The target is an NAD(P)-binding protein from leotiomyceta.

Target sequence: MGQQTRVAVVTGTNRGIGLAILRTLASGWAGPLVVYAASRSGTLPSGVSAQPHVKVLPARLSLRDPDSIEALASRVAKEQGVVDVLINNAGVYHYREGISDEERAETLETNHRGTLRMCQAFLPLMRRPGGRVVNVSSQAGRLRWFAPHLRPRFLAKDLTLDALDSLVREYDAAAARGDEVRLGWPAHAYSVSKAALNASTRILAKEHPGVLINCCCPGWVSTDLGAQAGPPPKTPEEGARIPLHLAFGDIGDVTGRYWANDSTADTGVGKVQQP

Starting binder: DAKEIMRELIEILKTGNLTKEQKKEIFKILIELIDFYENSNPKKYHELSQKVLVRLFKHVPPFFNIGK

Structure prediction before any mutation:
Amino acid sequence: MGQQTRVAVVTGTNRGIGLAILRTLASGWAGPLVVYAASRSGTLPSGVSAQPHVKVLPARLSLRDPDSIEALASRVAKEQGVVDVLINNAGVYHYREGISDEERAETLETNHRGTLRMCQAFLPLMRRPGGRVVNVSSQAGRLRWFAPHLRPRFLAKDLTLDALDSLVREYDAAAARGDEVRLGWPAHAYSVSKAALNASTRILAKEHPGVLINCCCPGWVSTDLGAQAGPPPKTPEEGARIPLHLAFGDIGDVTGRYWANDSTADTGVGKVQQP
Amino acid sequence: DAKEIMRELIEILKTGNLTKEQKKEIFKILIELIDFYENSNPKKYHELSQKVLVRLFKHVPPFFNIGK
């Protein structure tokens, strides 16, 4: 079998785990590969060294701008015709305990709705069979951070994307009143946005049986943001192992699942866990 | 439940190269969780778990900010 050129789209490639994913593919992928390195600036990050058979293309993308999402999908469709791998790593994270209404809206719109729009724009382009979508999530989005009465609503087998968005709007309204914790929601929108990402992953996987659609938590990873306490246990390259395994590794037919290592310090390729 | 959060906090203490201030914050959280566990008030569990979440966001942000 000759090697077919693989086509990958990776978001959030200007730093952190997204940059580590990009570098690993650029320098280490053995076969012919085209990687769209998407970021808000639309420029390639420094320090990316590509092998001759790997083509790294810059791409502009803002998850809050639906037109930029559609433009990227149209560009990739025109230039390549098909996508083998979509890695949704881009998102926002606000460090303050009390975030504003505007920051809450940005978090929900970017991490939940923007990532869903990326999936919806690219799924028609995904190779079937064999296409893969990887949504980078967080342990902050696990349902243990929700009160028990809310957990079945996120886990319902018949949950639709519309019903999921109604859950997120219910949280948003509660938080606007200051009632979110009393009503059983997490105290921070980031958790809700990542729980919604996990749920939408499961829903999309049911809707798109020719594509493997999974989410993951990379663990406790050192990034170039904030830092300066002691270093976390994992490098960005070690944090990239789970997303790369889901995108390119042998995962059989596993789809719609949340993947993590047993410990946030472990450097393995992850295994299926409860979200 | 409180046991799972305590296990994760102990794991953070064992695996992280934490500053003295980060260690102090995690120990404060552990003390609150131990006190909650010993006094068994399930109606307040969610509020306590969210204090834990917010303190982790504030004091150990890389723990949750995976890929940024």

All structures and binding outcomes here come from computed predictions, not measurements.

Q: The binder's Gln50, in helix 3, hydrogen-bonds to the backbone of target Trp145 and Ala187. In its tail loop, Pro62 rests on target Pro232 and Ile66 grazes Tyr190. Would replacing Gln50 to Trp, Pro62 to Met and Ile66 to Met leave binding unaffected?

A: No, predicted binding drops sharply, and the starting design remains the current lead. The variant cannot be placed reliably. Tryptophan probably cannot reproduce glutamine's hydrogen bonds, though any of the replacements could contribute.

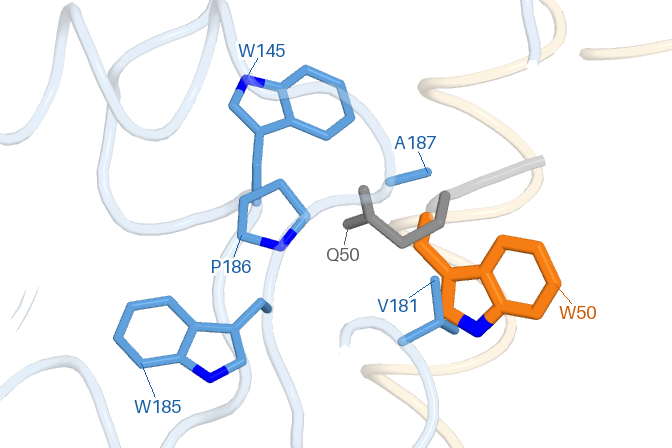
Gln50 to Trp, with the old side chain gray, the new one orange, and target residues including Trp145 and Ala187 blue. Only one of the repeated predictions is pictured each time, with dashes for its possible hydrogen bonds; only those that persist from model to model count as bonds in the text.

Q: Binder Leu18 has no lasting contact, while His46 in helix 3 lies against target Phe146 and hydrogen-bonds to the Gly184 and Trp185 backbone. Do Leu18 to Met, His46 to Phe and Gln50 to Ile improve affinity?

A: No, predicted affinity falls steeply, and the variant is dropped. Its placement is uncertain, but phenylalanine and isoleucine side chains cannot hydrogen-bond, so the target backbone probably loses its partners.

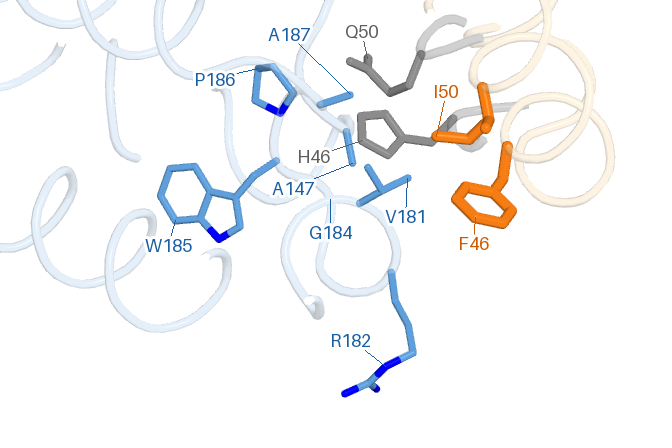
His46 to Phe and Gln50 to Ile, overlaid on the earlier pose near target Gly184, Trp185 and Ala187.

Q: In binder helix 3, Leu53 leans on target Trp145 and Lys58 on Glu97, while the terminal Lys68 hydrogen-bonds to Gly91 and Thr223. How do Leu53 to Glu, Lys58 to Arg and Lys68 to Tyr change affinity?

A: They probably lower it greatly, so the current lead stays. No dependable pose emerges. A carboxylate may be a poor substitute for leucine against the tryptophan ring.

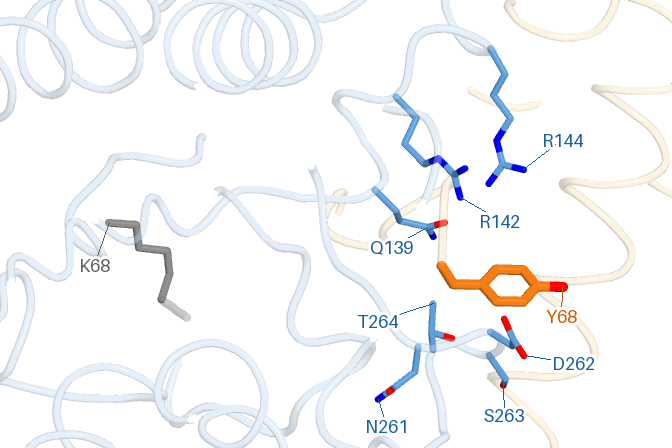
Lys68 to Tyr, overlaid on the earlier pose near target Gln139, Arg144 and Thr264.

Q: Binder Glu11, in helix 1, has no stable partner, while Phe57 in helix 3 nestles among target Tyr93, Ala140, His188 and Tyr190. Are Glu11 to Gln, Phe57 to Tyr and Lys68 to Glu likely to strengthen binding?

A: No, they probably weaken it, and none is kept. The pose is again uncertain. An added hydroxyl in that pocket or the charge reversal at the tail's tip could be responsible.

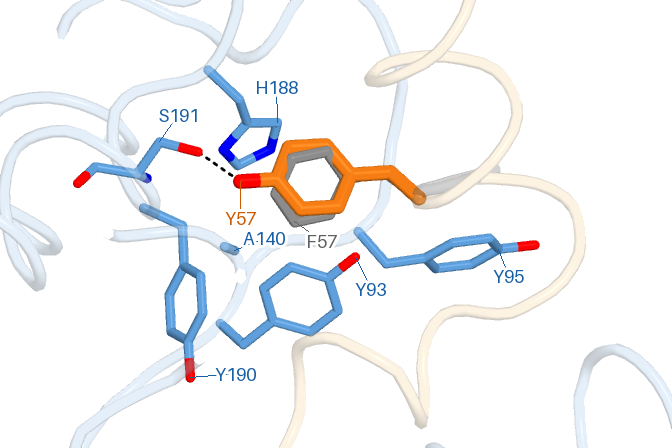
Phe57 to Tyr among target Tyr93, Ala140, His188 and Tyr190.

Q: Binder Val54, in helix 3, touches target Glu97, and Lys68 bonds to the Gly91 backbone. Before I order Val54 to Thr with Lys68 to Asn, do they hurt binding?

A: No, they are predicted to be essentially neutral, and the current lead stands. Threonine, shaped like valine, keeps the Glu97 contact. The pose shifts and Asn68 only brushes Gly91, suggesting that lysine's hydrogen bonds are dispensable.

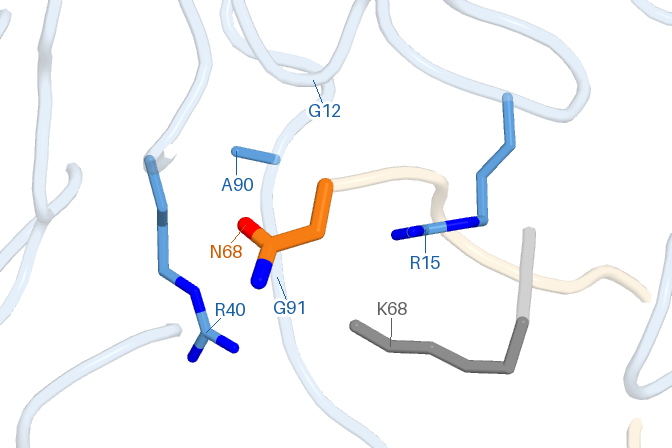
Lys68 to Asn near target Ala90 and Gly91, with the old binder overlaid on the new pose.

Q: Binder Glu8, in helix 1, has no regular contact, Pro62 meets target Pro232, and Lys68 meets Gly91. Do Glu8 to Asp, Pro62 to Gly and Lys68 to His improve, impair or maintain binding?

A: They likely improve it, making this variant the current lead. In a shifted pose, Asp8 and binder Glu4 form salt bridges with target Arg144, His68 hydrogen-bonds to Asn89, and Gly62 skims Trp220. Flexibility from glycine may help the tail settle, although the credit cannot be divided.

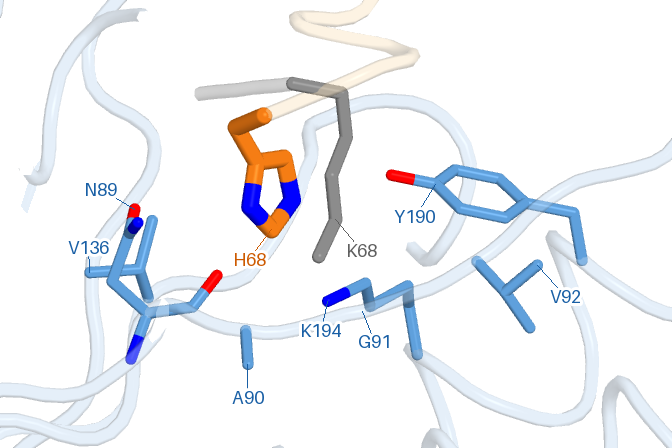
Lys68 to His beside target Asn89, Gly91 and Tyr190.

Q: In the binder's tail, Phe64 contacts target Gln139, Ala140 and Trp145 and bonds through its backbone to Ser138, while Asn65 touches Pro218. Would Phe64 to Leu and Asn65 to Gly leave binding unchanged?

A: No, predicted binding rises, and both are carried forward. Leu64 keeps the Ser138 bond and adds backbone hydrogen bonds with Gln139 and Ala140, while Gly65 lightly touches Ser137 and Pro218. Smaller side chains plausibly let the two backbones approach more closely.

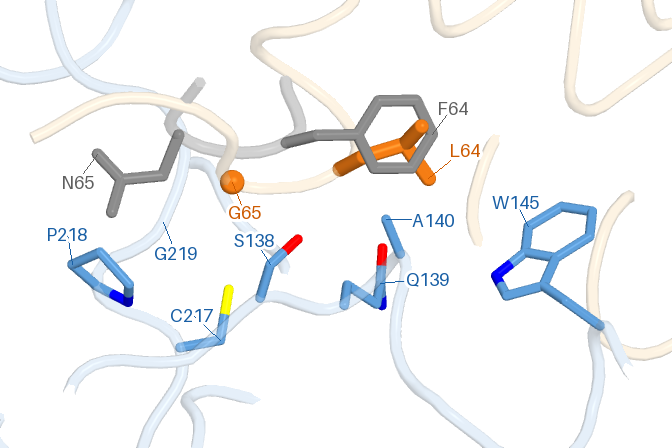
Phe64 to Leu and Asn65 to Gly near target Ser138, Gln139, Ala140 and Pro218.

Q: Binder Glu21, in helix 2, holds no contact. Phe63 lies on target Trp220, next to Leu64 on Ala140 and Trp145. Could you tell me whether Glu21 to Ser, Phe63 to Tyr and Leu64 to Ile improve affinity?

A: No, computed affinity drops heavily, and all are discarded. Ser21 stays unengaged, Tyr63 only grazes Trp220, and Ile64 loses Trp145 and the Ala140 backbone bond. This snug stretch may tolerate neither a hydroxyl nor branching near the backbone.

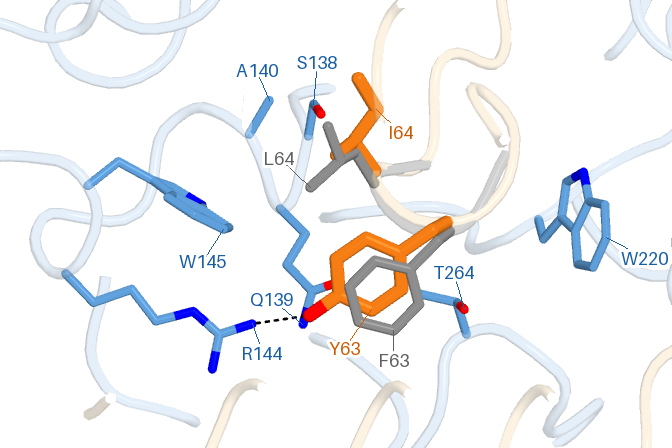
Leu64 to Ile and Phe63 to Tyr near target Ala140, Trp145 and Trp220.

Q: Binder Leu9 in helix 1 and Asn17 in the following loop lack steady partners, while Phe57 now contacts target Tyr93, Tyr95, Ala140, His188 and Tyr190. How do Leu9 to Val, Asn17 to Lys and Phe57 to Leu change affinity?

A: They probably raise it, and this becomes the current lead. Val9 remains unengaged, Lys17 reaches target Gly230, and binder Glu11 gains hydrogen bonds to Ser263 and Thr264. Leu57 retains only Tyr93 and His188, so an aromatic ring seems unnecessary here.

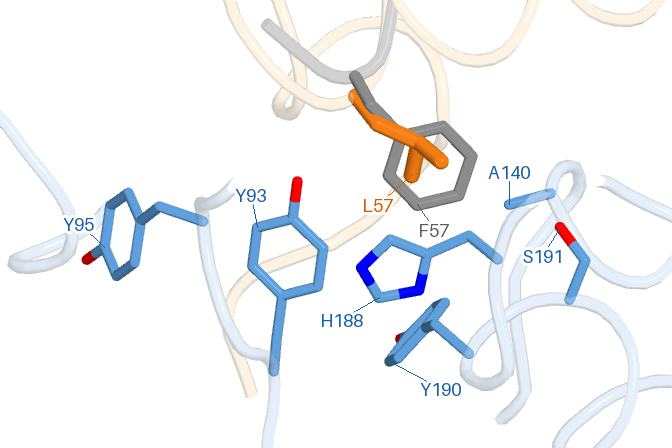
Phe57 to Leu among target Tyr93, His188 and Tyr190.

Q: Binder Thr15, in helix 1, sits against target Trp220, Pro233 and Ala265. Lys58 just brushes Tyr93 and Tyr95, and Gly67 in the tail brushes Thr223. Are Thr15 to Arg, Lys58 to Ile and Gly67 to Asn likely to strengthen binding?

A: Yes, likely, and all enter the current lead. Arg15 forms a salt bridge with target Asp266, Ile58 rests on Arg96 and Glu97, and Asn67 fits against Ile17 and Thr223. Charge pairing and fuller packing may both contribute.

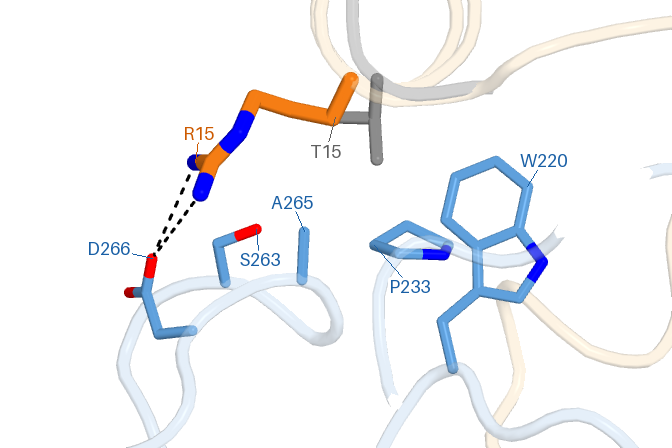
Thr15 to Arg near target Trp220, Ala265 and Asp266.

Q: Binder Leu53 lies against target Trp145, and Phe63 against Trp220. Before I order Leu53 to Ala and Phe63 to Trp, would binding suffer?

A: Yes, predicted binding suffers badly, so neither is kept. Both new residues retain their partners, but binder helix 1 loses its links to target Arg144, Ser263 and Ala265. Shrinking one side chain and enlarging the other may unseat that helix.

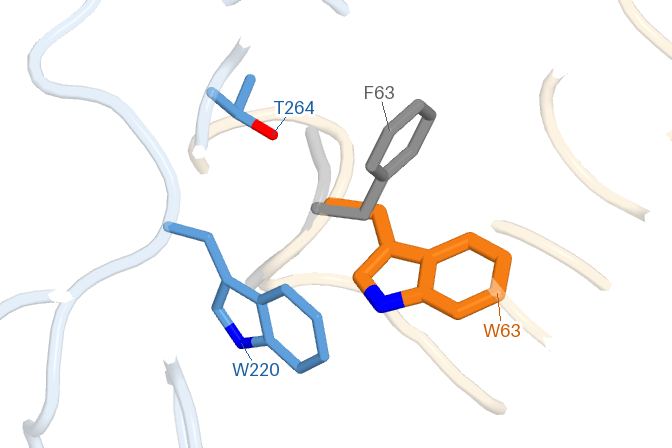
Phe63 to Trp beside target Trp220 and Thr264.

Q: Binder Arg15 pairs with target Asp266, Val52 in helix 3 touches Trp145, and Asn67 meets Ile17 and Thr223. Would you expect Arg15 to Ile, Val52 to Arg and Asn67 to Val to improve, impair or maintain binding?

A: They likely impair it severely, and the current lead holds. Ile15 contacts Trp220 and Ala265 but forfeits the salt bridge, and Arg52 brings positive charge close to target Arg144. Val67's packing against Ile17, Pro218 and Val221 apparently cannot compensate.

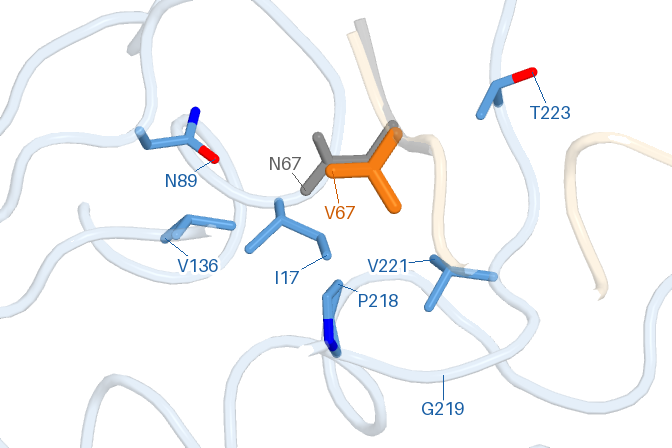
Asn67 to Val among target Ile17, Pro218, Val221 and Thr223.

Q: In the binder's tail, Val60 rests on target Trp220, Gly62 skims it, and Gly65 skims Ser138 and Pro218. Is binding unaffected by Val60 to Met, Gly62 to Leu and Gly65 to Glu?

A: No, modelled binding falls sharply, and the variant is set aside. Met60 and Leu62 both contact Trp220, but the pose shifts, Glu65 finds only glancing contacts, and Asp8 loses target Arg144. The glycine positions probably lack room for large side chains.

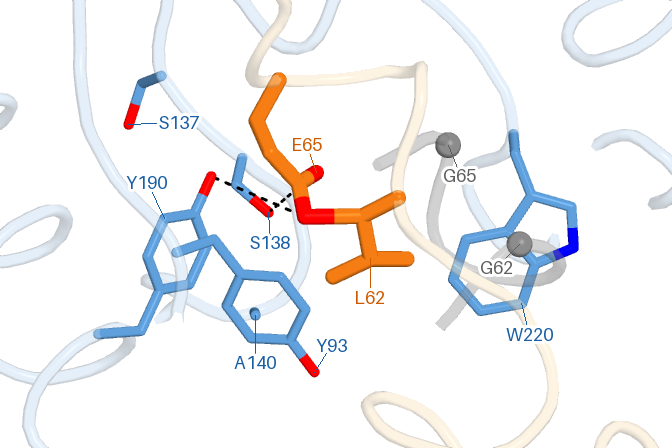
Gly65 to Glu and Gly62 to Leu near target Ser138 and Trp220, with the old binder overlaid on the new pose.

Q: Binder Pro61 lightly touches target Tyr93 and Leu225, and Asn67 lies against Ile17 and Thr223. Do Pro61 to Gly and Asn67 to Asp improve affinity?

A: No, predicted affinity is much lower, and neither is retained. Gly61 loses contact. Asp67 gains a salt bridge with the target's Arg15 and a hydrogen bond to Ile17, while the binder's own Arg15 loses Asp266. Removing proline's rigidity or enclosing a charge may outweigh the new bonds.

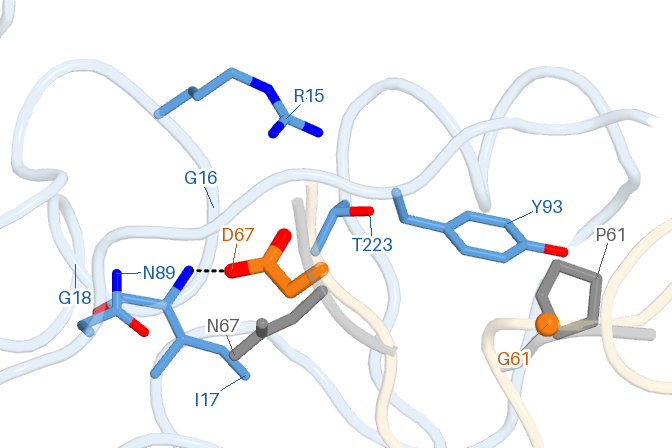
Asn67 to Asp and Pro61 to Gly near target Arg15, Ile17, Tyr93 and Thr223.

Q: Binder Leu53 contacts target Trp145, Leu57 contacts Tyr93 and His188, and Ile66 now contacts Tyr93 and Tyr190. What do Leu53 to His, Leu57 to Ile and Ile66 to Val do to affinity?

A: They probably lower it greatly, leaving the current lead in place. All keep their partners, and His53 adds a hydrogen bond to target Ser191, so local contacts do not explain the result. Farther away, binder helix 1 loses its links to Arg144, Ser263 and Ala265.

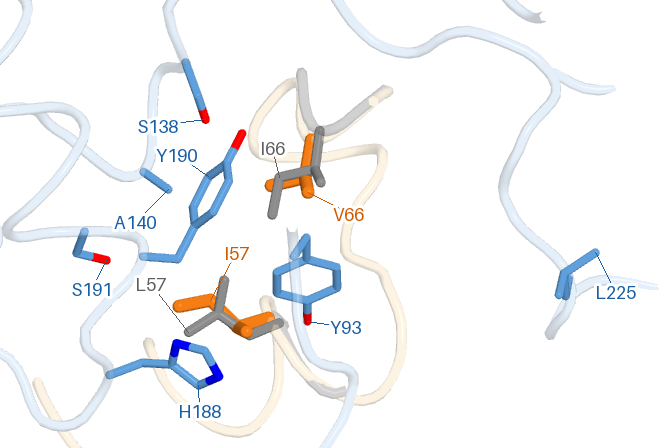
Ile66 to Val and Leu57 to Ile near target Tyr93, His188 and Tyr190.

Q: Binder Gln22, in helix 2, grazes target Gln228 to Gly230, while Leu64 touches Ala140 and bonds through its backbone to Ser138 and Gln139. Are Gln22 to Asn and Leu64 to Ile likely to strengthen binding?

A: No, they probably weaken it greatly, and both are dropped. Asn22 loses contact, and although Ile64 keeps its backbone bonds, helix 1 again loses those same links. Both Ile64 variants fare poorly, hinting that branching near the backbone is unwelcome, though neither tests it alone.

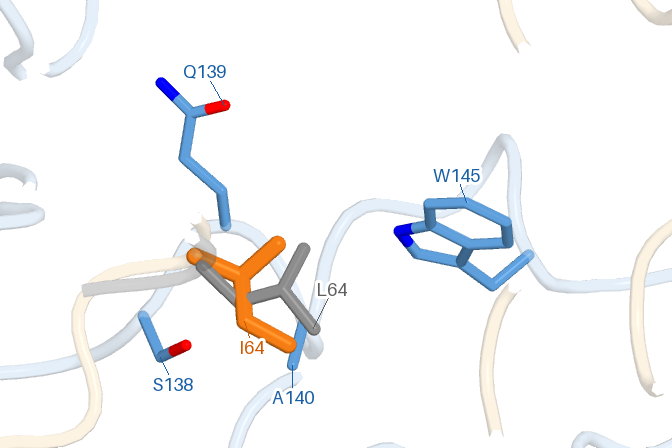
Leu64 to Ile beside target Ser138, Gln139, Ala140 and Trp145.

The best design overall is the lead established by Thr15 to Arg, Lys58 to Ile and Gly67 to Asn. It has a confidently modelled interface and is predicted to bind far better than the starting design.

Final binder: DAKEIMRDVIEILKRGKLTKEQKKEIFKILIELIDFYENSNPKKYHELSQKVLVRLLIHVPGFLGINH

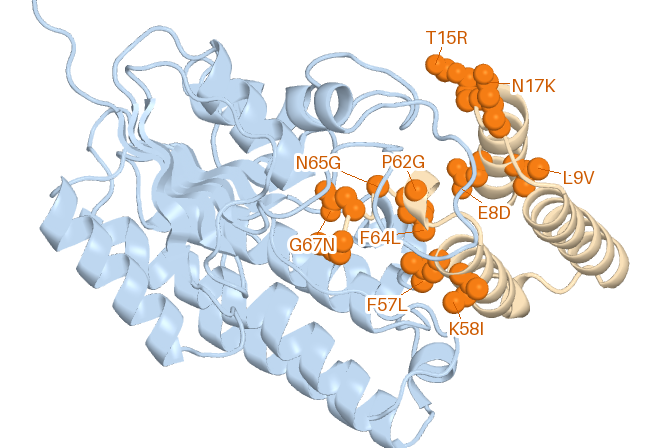
The whole final complex, with the target pale blue, the binder pale orange, and side chains that differ from the start as orange spheres.

Because replacements came in groups, individual preferences are inferences. On binder helix 1, the predictions favor complementary charges: Asp8 for target Arg144 and Arg15 for target Asp266. On helix 3, they favor polar His46 and Gln50 for the target backbone around Gly184 to Ala187, with hydrophobic Leu53 on Trp145, Leu57 by Tyr93 and His188, and Ile58 by Arg96 and Glu97.

In the tail, they favor glycines at 62 and 65, Phe63 on target Trp220, and Leu64 with its backbone bonded to Ser138 and Gln139. Ile66 against Tyr93 and Tyr190, neutral Asn67 by Thr223, and His68 by Gly91 and Tyr190 complete the interface.

The predictions discourage hydrophobic replacements at binder positions 46 and 50, giving up Leu53, positive charge beside target Arg144, bulk at the tail's glycines, larger rings at 63 and isoleucine at 64.